Biochemist: The target is a CO dehydrogenase flavoprotein C-terminal domain-containing protein from a Pelagibacterales bacterium.

Target sequence: MFETSLKSGEIIEAIEFEIPQKSNYQKLPNPASRYAVVGVYVAKYKRGVNVAVTGAKSCVYNAKDLAGALSKNFSSSAINNVKITSSGMNSDIHASANYRANMVKTFAQKAVDAC

Starting nanobody, numbered sequentially: QVQLVESGGGLVQAGGSLRLSCAASGYTSSILMMGWFRQAPGKEREGVAAMLLEIDMTLYADSVKGRFTISRDKGKNTVYLQMDSLKPEDTATYYCAAQRYLSPGGTFDQWGQGTQVTVSS

The two are predicted to dock like this:
């Protein structure tokens, strides 16, 4: 199982790196900021999938439930039933926490389809 | 559409340091990730480090974490690989590579010519 190190304020931990067979990043831009409202990076490796999410929480995080579902079936339909909780997500005048949770799923699906 | 030029390779003693640079030119707004790969004679090419440029997210191979650091200049399309505590097994040709937003199959599809790194014992 692979996890990513993120530089959004700090590197939390080093992770195992392998060349992904496929990867893509999809974002909902925020025109008032260089940072996305939500951005989702999907990477498929020989032994699994990693999903990194930016903009939805205060730091970039690994979406392990999405990664688990995509590891079993690398398709946008595999995550149709994955529940993305809004707990801990940002909420502001640009986007509510619930909206960001929905967009995480949507942009994960877009990233998978673009692979 | 994108050209990648590596520099900074050379000969260094074990335990030493070296810094590689990769400058991207051409349609650089199309670049999603930049990274470093290496290939020793008789071995398959392997990923070393990569960075998702939008958010500076970094990835490292287990064999180099704690010793190598990928970084970049903000506002420029240049990435660096700082290689510390070098070992003879780090000897390889190092390639800069880029993945574009629309690369076929979501792969690294732009490659440099490579720069040789030799670590003597």
């Amino acid at each position: 199982m692979f996890e990513t190190s993120l530089k959004s304020g700090e590197i939390i931990e080093a992770i195992e790196f392998e060349i992904p067979q496929k990867s893509n990043y999809q974002k909902l831009p925020n025109p008032a900021s260089r940072y996305a409202v939500v951005g989702v990076y999907v990477a498929k490796y020989k032994r699994g999938v990693n999903v990194a999410v930016t903009g939805a929480k205060s730091c970039v995080y690994n979406a392990k439930d999405l990664a688990g579902a995509l590891s079993k079936n690398f398709s946008s339909s595999a995550i149709n039933n994955v529940k993305i909780t809004s707990s801990g997500m940002n909420s502001d005048i640009h986007a509510s926490a619930n909206y960001r949770a929905n967009m995480v799923k949507t942009f994960a699906q877009k990233a998978v389809d673009a692979c | 559409q994108v050209q990648l030029v590596e520099s900074g390779g050379g000969l260094v003693q074990a335990g030493g340091s070296l810094r590689l640079s990769c400058a991207a030119s051409g349609y650089t707004s199309s670049i999603l990730m930049m990274g470093w790969f290496r290939q020793a004679p008789g071995k398959e090419r392997e990923g070393v480090a990569a960075m998702l440029l939008e958010i500076d997210m970094t990835l490292y191979a287990d064999s180099v974490k704690g010793r190598f650091t990928i970084s970049r200049d903000k506002g420029k399309n240049t990435v660096y690989l700082q290689m510390d505590s070098l070992k003879p097994e780090d000897t390889a040709t190092y390639y800069c590579a880029a993945q574009r937003y629309l690369s076929p199959g979501g792969t690294f599809d732009q490659w440099g010519q490579g720069t040789q790194v030799t670590v003597s014992s």

Structural biologist: Every structure and binding outcome here is computed rather than measured.

Biochemist: The first candidate shortens two nanobody side chains, with E54→D in CDR2 and Q99→N in CDR3. Neither original has a reliably modelled partner. Is binding preserved?

Structural biologist: No, predicted binding is reduced. Neither design docks convincingly, so contacts can't explain the drop, and we keep the starting sequence.

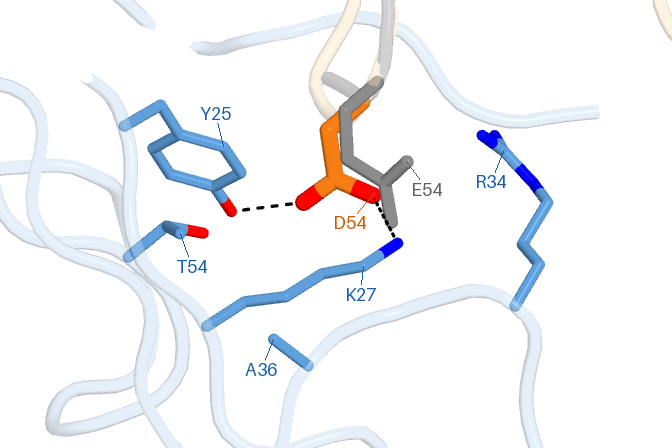
E54→D near target Y25, K27 and A36, with the old side chain gray, the new one orange and target residues blue. Each close-up shows one of several predicted models, with close polar atoms joined by dashes; only those that persist from model to model count as bonds in the text.

Biochemist: Is it true that G106→Y, at a CDR3 glycine with no established contact, would leave binding unaffected?

Structural biologist: No, binding is expected to drop. The placement remains uncertain, and so does the cause.

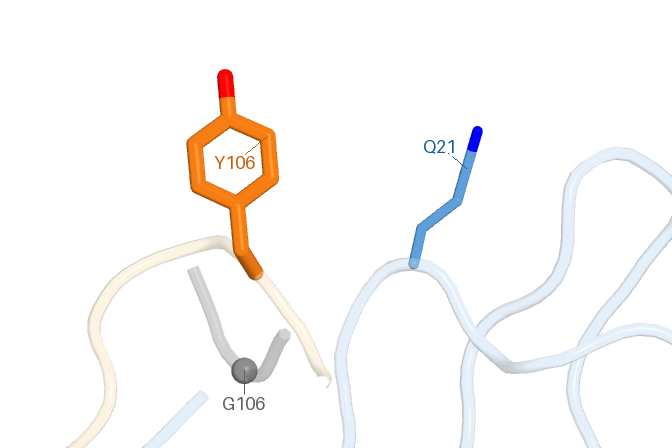
G106→Y near target Q21.

Biochemist: M57 in CDR2 also lacks a known partner. Would M57→L tighten or loosen the grip?

Structural biologist: Tighten it, the prediction says, making this the best design so far. A credible complex emerges, with L57 against I15 and F17 in a target loop and Y41 on a target strand. Compact, branched leucine probably suits this hydrophobic patch better than flexible methionine.

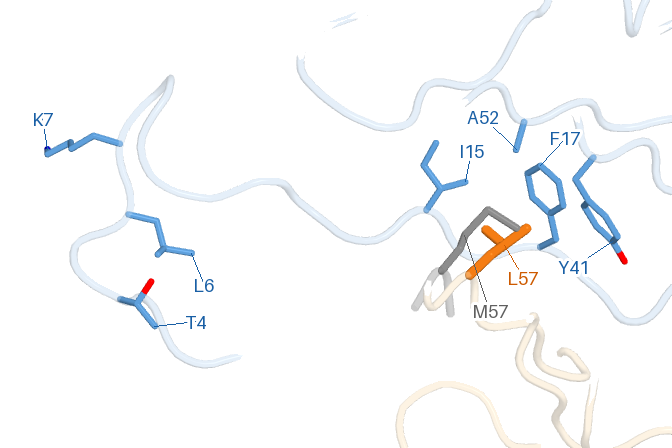
M57→L among target I15, F17 and Y41.

Biochemist: Building on that, L57→F changes the leucine on this patch, and G106→E replaces a glycine that now shares a backbone hydrogen bond with target S23. Is the pair worth pursuing?

Structural biologist: No, it's predicted to bind far worse, with no dependable binding mode. Added bulk at 57 or lost backbone freedom at 106 could be responsible.

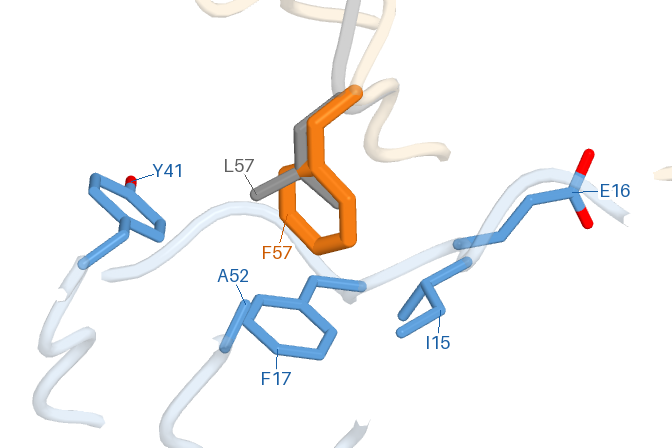
L57→F beside target I15, F17 and Y41.

Biochemist: Take L57→F alone, again replacing the leucine against target I15, F17 and Y41. Is binding preserved?

Structural biologist: No, modelled binding falls sharply and the docking becomes unreliable. Phenylalanine is enough to do the damage, leaving the effect of G106→E unknown. The patch seems to need a particular shape as well as hydrophobicity.

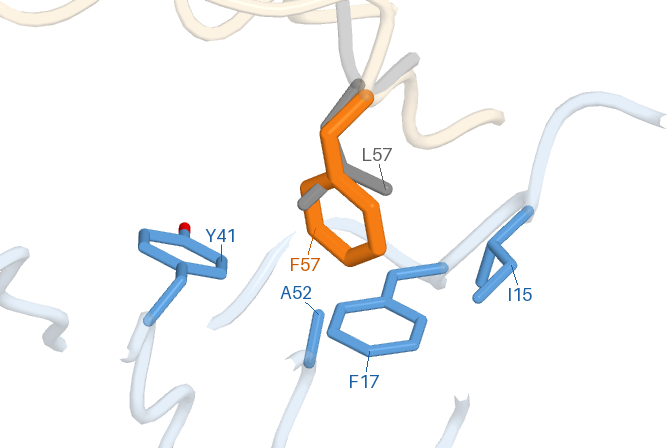
L57→F with target I15, F17, Y41 and A52.

Biochemist: L32 in CDR1 rests against target Y25, while Y101 in CDR3 just grazes target N24. Would L32→G with Y101→G leave binding unaffected?

Structural biologist: No, a steep drop is predicted, with no clear placement. Glycines remove packing surface and make loops floppier, either of which could matter, but I can't divide the blame.

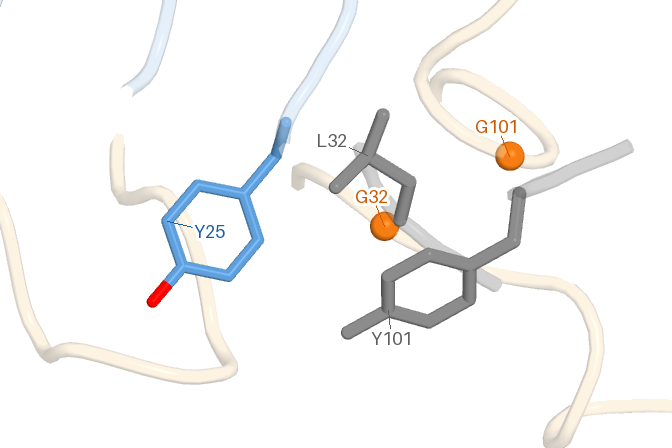
L32→G and Y101→G with target Y25.

Biochemist: M33 in CDR1 lies against target Y41. Does M33→W tighten or loosen the grip?

Structural biologist: It loosens it greatly in the model, and the complex is no longer well defined. Tryptophan's rigid double ring may be too large for the space beside that tyrosine.

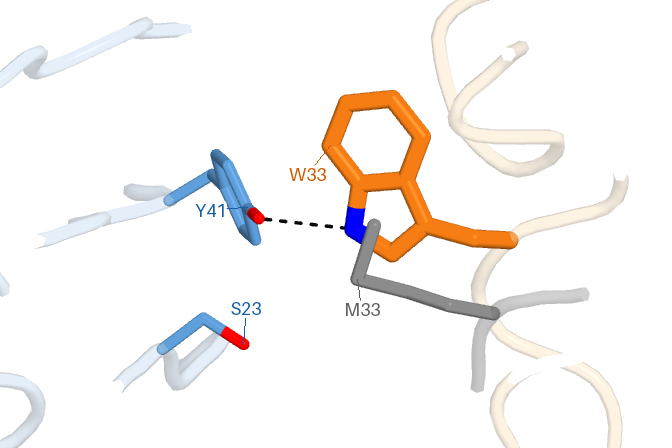
M33→W near target S23 and Y41.

Biochemist: T58 in CDR2 hydrogen-bonds backbone to backbone with target F17, as G106 does with target S23. Is T58→M with G106→E worth pursuing?

Structural biologist: No, computed binding is much weaker, and the orientation is uncertain. Side chains influence which shapes a backbone can adopt, so either substitution might disturb its pairing.

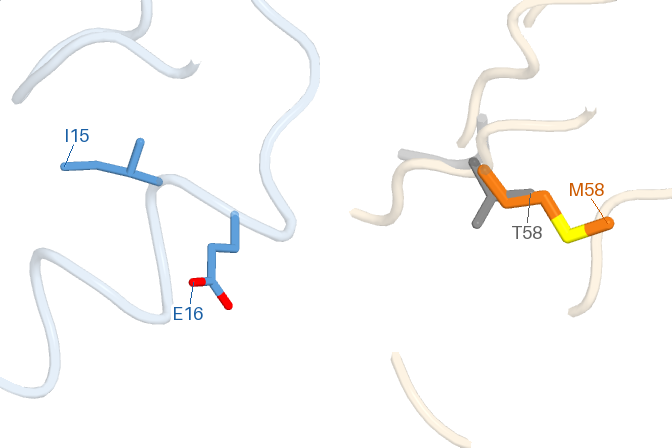
T58→M near target I15 and E16.

Biochemist: Is binding preserved with L57→P, at the leucine contacting target I15, F17 and Y41?

Structural biologist: No, it's predicted to be greatly reduced, without a trustworthy docking. Proline has less reach and constrains the backbone, possibly also upsetting the neighboring bond from T58 to target F17.

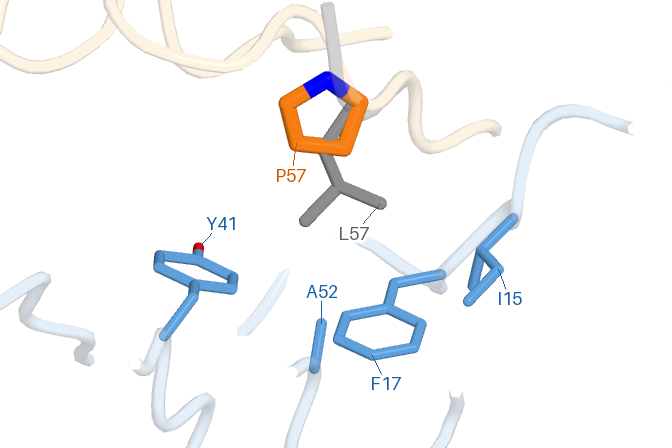
L57→P beside target I15, F17 and Y41.

Biochemist: L52 in CDR2 touches both target Y25 and Y41. Is it true that L52→F would make no difference?

Structural biologist: No, expected binding drops a long way, and no convincing complex forms. Aromatic rings can pack well with tyrosines, but leucine's shape apparently fits this spot better.

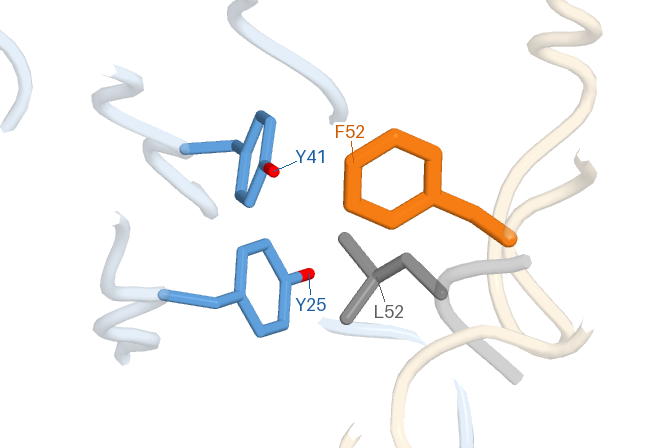
L52→F with target Y25 and Y41.

Biochemist: Q99 in CDR3 hydrogen-bonds to both the backbone and side chain of target S23. Would Q99→G tighten or loosen things?

Structural biologist: Loosen them considerably, by prediction, leaving the placement unresolved. Glycine has no amide side chain, so it probably removes a polar anchor on that target strand.

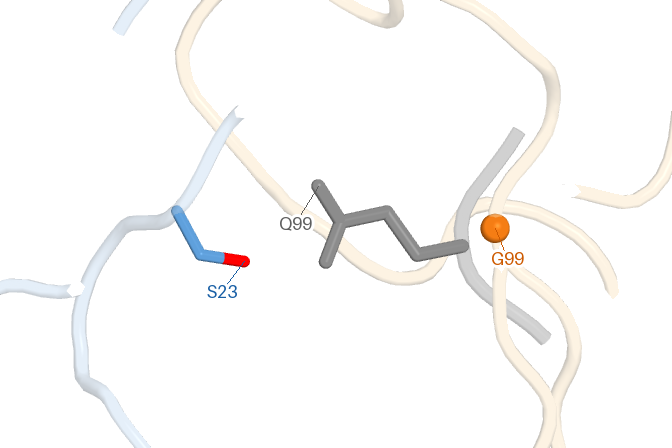
Q99→G beside target S23.

Biochemist: Back at the leucine touching target Y25 and Y41, is L52→P worth pursuing?

Structural biologist: No, it's modelled as binding far worse, with no settled orientation. Proline may distort CDR2 as well as giving up packing. Like phenylalanine, it seems a poor stand-in for leucine here.

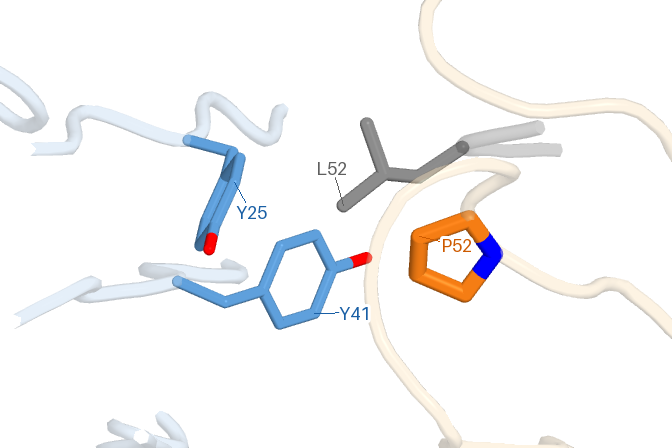
L52→P with target Y25 and Y41.

Biochemist: In CDR2, A50 only brushes target I19, while L57 sits against target I15, F17 and Y41. Is binding preserved with A50→I and L57→V?

Structural biologist: No, predicted binding is much reduced and the docking is doubtful. Isoleucine might crowd the interface, or shorter valine might fail to fill the patch; this candidate can't distinguish them.

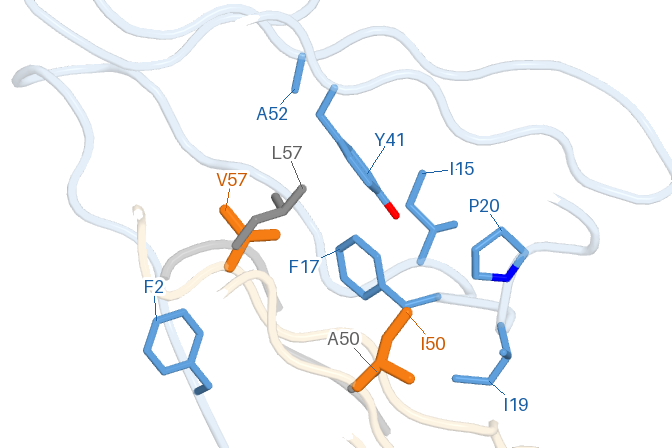
A50→I and L57→V near target I15, F17, I19 and Y41.

Biochemist: G105 in CDR3 makes glancing contact with target K22 and C115. Would G105→F leave binding unaffected?

Structural biologist: No, computed binding falls heavily, and the nanobody has no reliable position. The ring may lack room, or the loop may need glycine's flexibility next to G106.

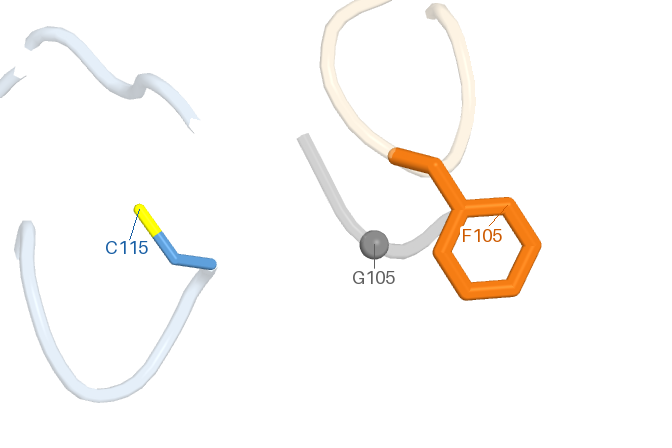
G105→F near target C115.

Biochemist: M33→L changes the methionine against target Y41, and T58→S changes the threonine backbone-bonded to target F17. Together, do they tighten or loosen the grip?

Structural biologist: They tighten it greatly in the prediction, and this becomes the best design so far. L33 still meets target Y41, but S58 only skims target F17, without the backbone bond, and Q99 loses its bond to the side chain of target S23. Those losses don't explain a gain. Leucine may fit better, though the pair alone can't establish that.

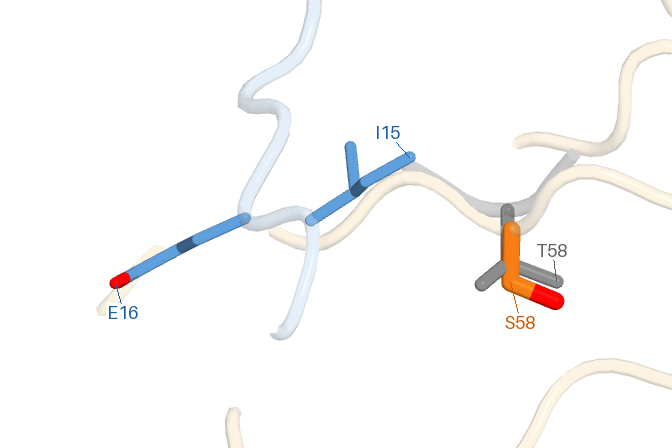
T58→S near target I15 and E16.

Biochemist: From that design, L33→M puts methionine back at the contact with target Y41, keeping S58. Is it worth pursuing?

Structural biologist: No, it's expected to bind far worse, although M33 still touches target Y41. This isolates leucine's value, at least alongside S58. With the same partner either way, I infer that its shape or lower flexibility matters, which also fits the tryptophan result.

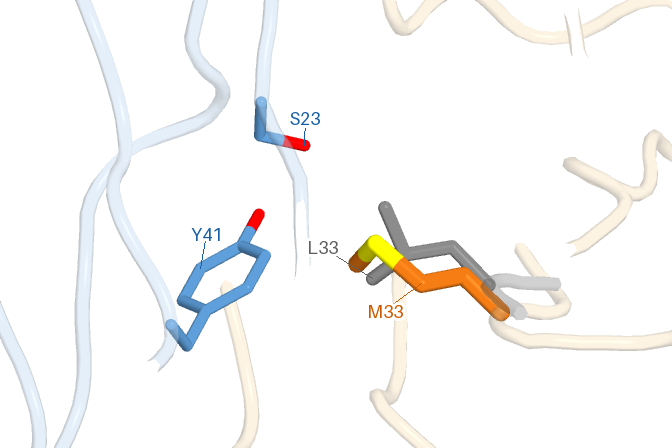
L33→M near target S23 and Y41.

Biochemist: Keeping L33, consider L32→I with L52→V. Both leucines touch target Y25, and L52 also reaches target Y41. Is binding preserved?

Structural biologist: No, a large reduction is predicted. I32 stays against target Y25, but V52 retains only target Y41. The nanobody's E54 gains hydrogen bonds to target Y25 and the backbone of target A36, while losing its packing against target K27. Valine's shorter reach could be costly, though isoleucine may contribute; the new bonds evidently don't compensate.

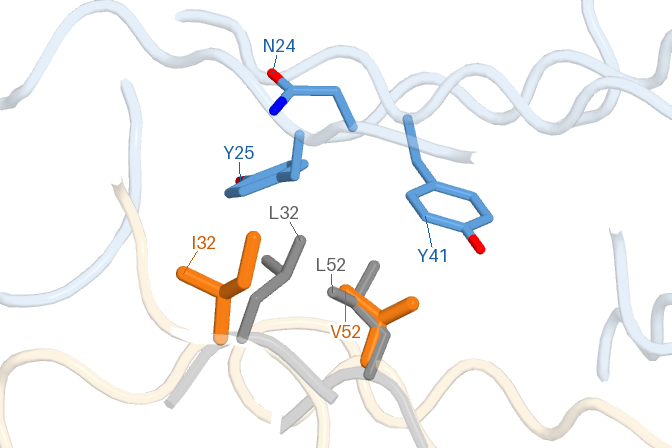
L32→I and L52→V with target N24, Y25 and Y41.

Biochemist: L32→F alters the leucine against target Y25, and S58→T restores threonine where serine skims target F17. Is it true that binding would be unaffected?

Structural biologist: No, predicted binding rises, and we keep both. F32 spans target N24, Y25 and Y41, and T58 regains the backbone bond to target F17. The nanobody's L59 now also meets target Y41, while E54 again trades packing against target K27 for bonds to target Y25 and A36. Broader aromatic contact and restored backbone pairing are both plausible reasons, and neither is isolated.

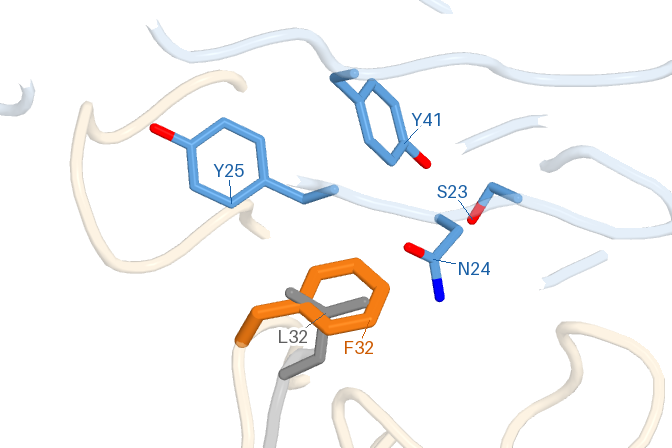
L32→F among target N24, Y25 and Y41.

Biochemist: Which design is best overall?

Structural biologist: That last candidate, which differs from the start by L32→F, M33→L and M57→L. It has a confidently modelled interface and is predicted to bind far better than the starting nanobody.

Final sequence: QVQLVESGGGLVQAGGSLRLSCAASGYTSSIFLMGWFRQAPGKEREGVAAMLLEIDLTLYADSVKGRFTISRDKGKNTVYLQMDSLKPEDTATYYCAAQRYLSPGGTFDQWGQGTQVTVSS

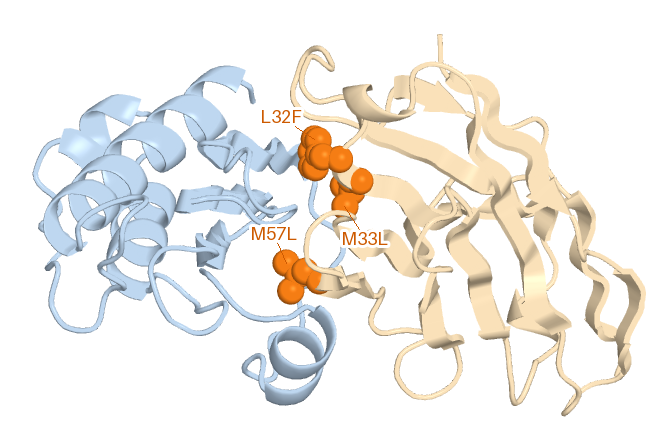
The final complex, with the target pale blue, the nanobody pale orange and side chains that differ from the start as orange spheres.

Biochemist: What does this target want from a binder?

Structural biologist: The predictions favor closely fitted hydrophobic side chains around target Y25 and Y41 and the loop from target I15 to P20. Leucine is preferred at nanobody positions 33, 52 and 57, while phenylalanine at 32 is supported together with T58. The nanobody's L59 extends the packing along that loop, and I55 covers target T54 and V60.

Polar contacts complete the modelled interface. The nanobody's T58 and Y60 pair with the backbone of target F17, Q99 and G106 bond to the backbone of target S23, and Y101 bonds to target N24 while resting against target Y25. Salt bridges join nanobody E54 to target K27 and nanobody K65 to target E18, though their individual worth is untested.

The predictions argue against aromatic bulk at nanobody positions 33, 52 and 57, proline at 52 or 57, methionine at 33 or 57, removing the Q99 side chain, and putting rings on the glycines at 105 and 106. Here, matching a side chain's shape to its site appears to count for more than adding size.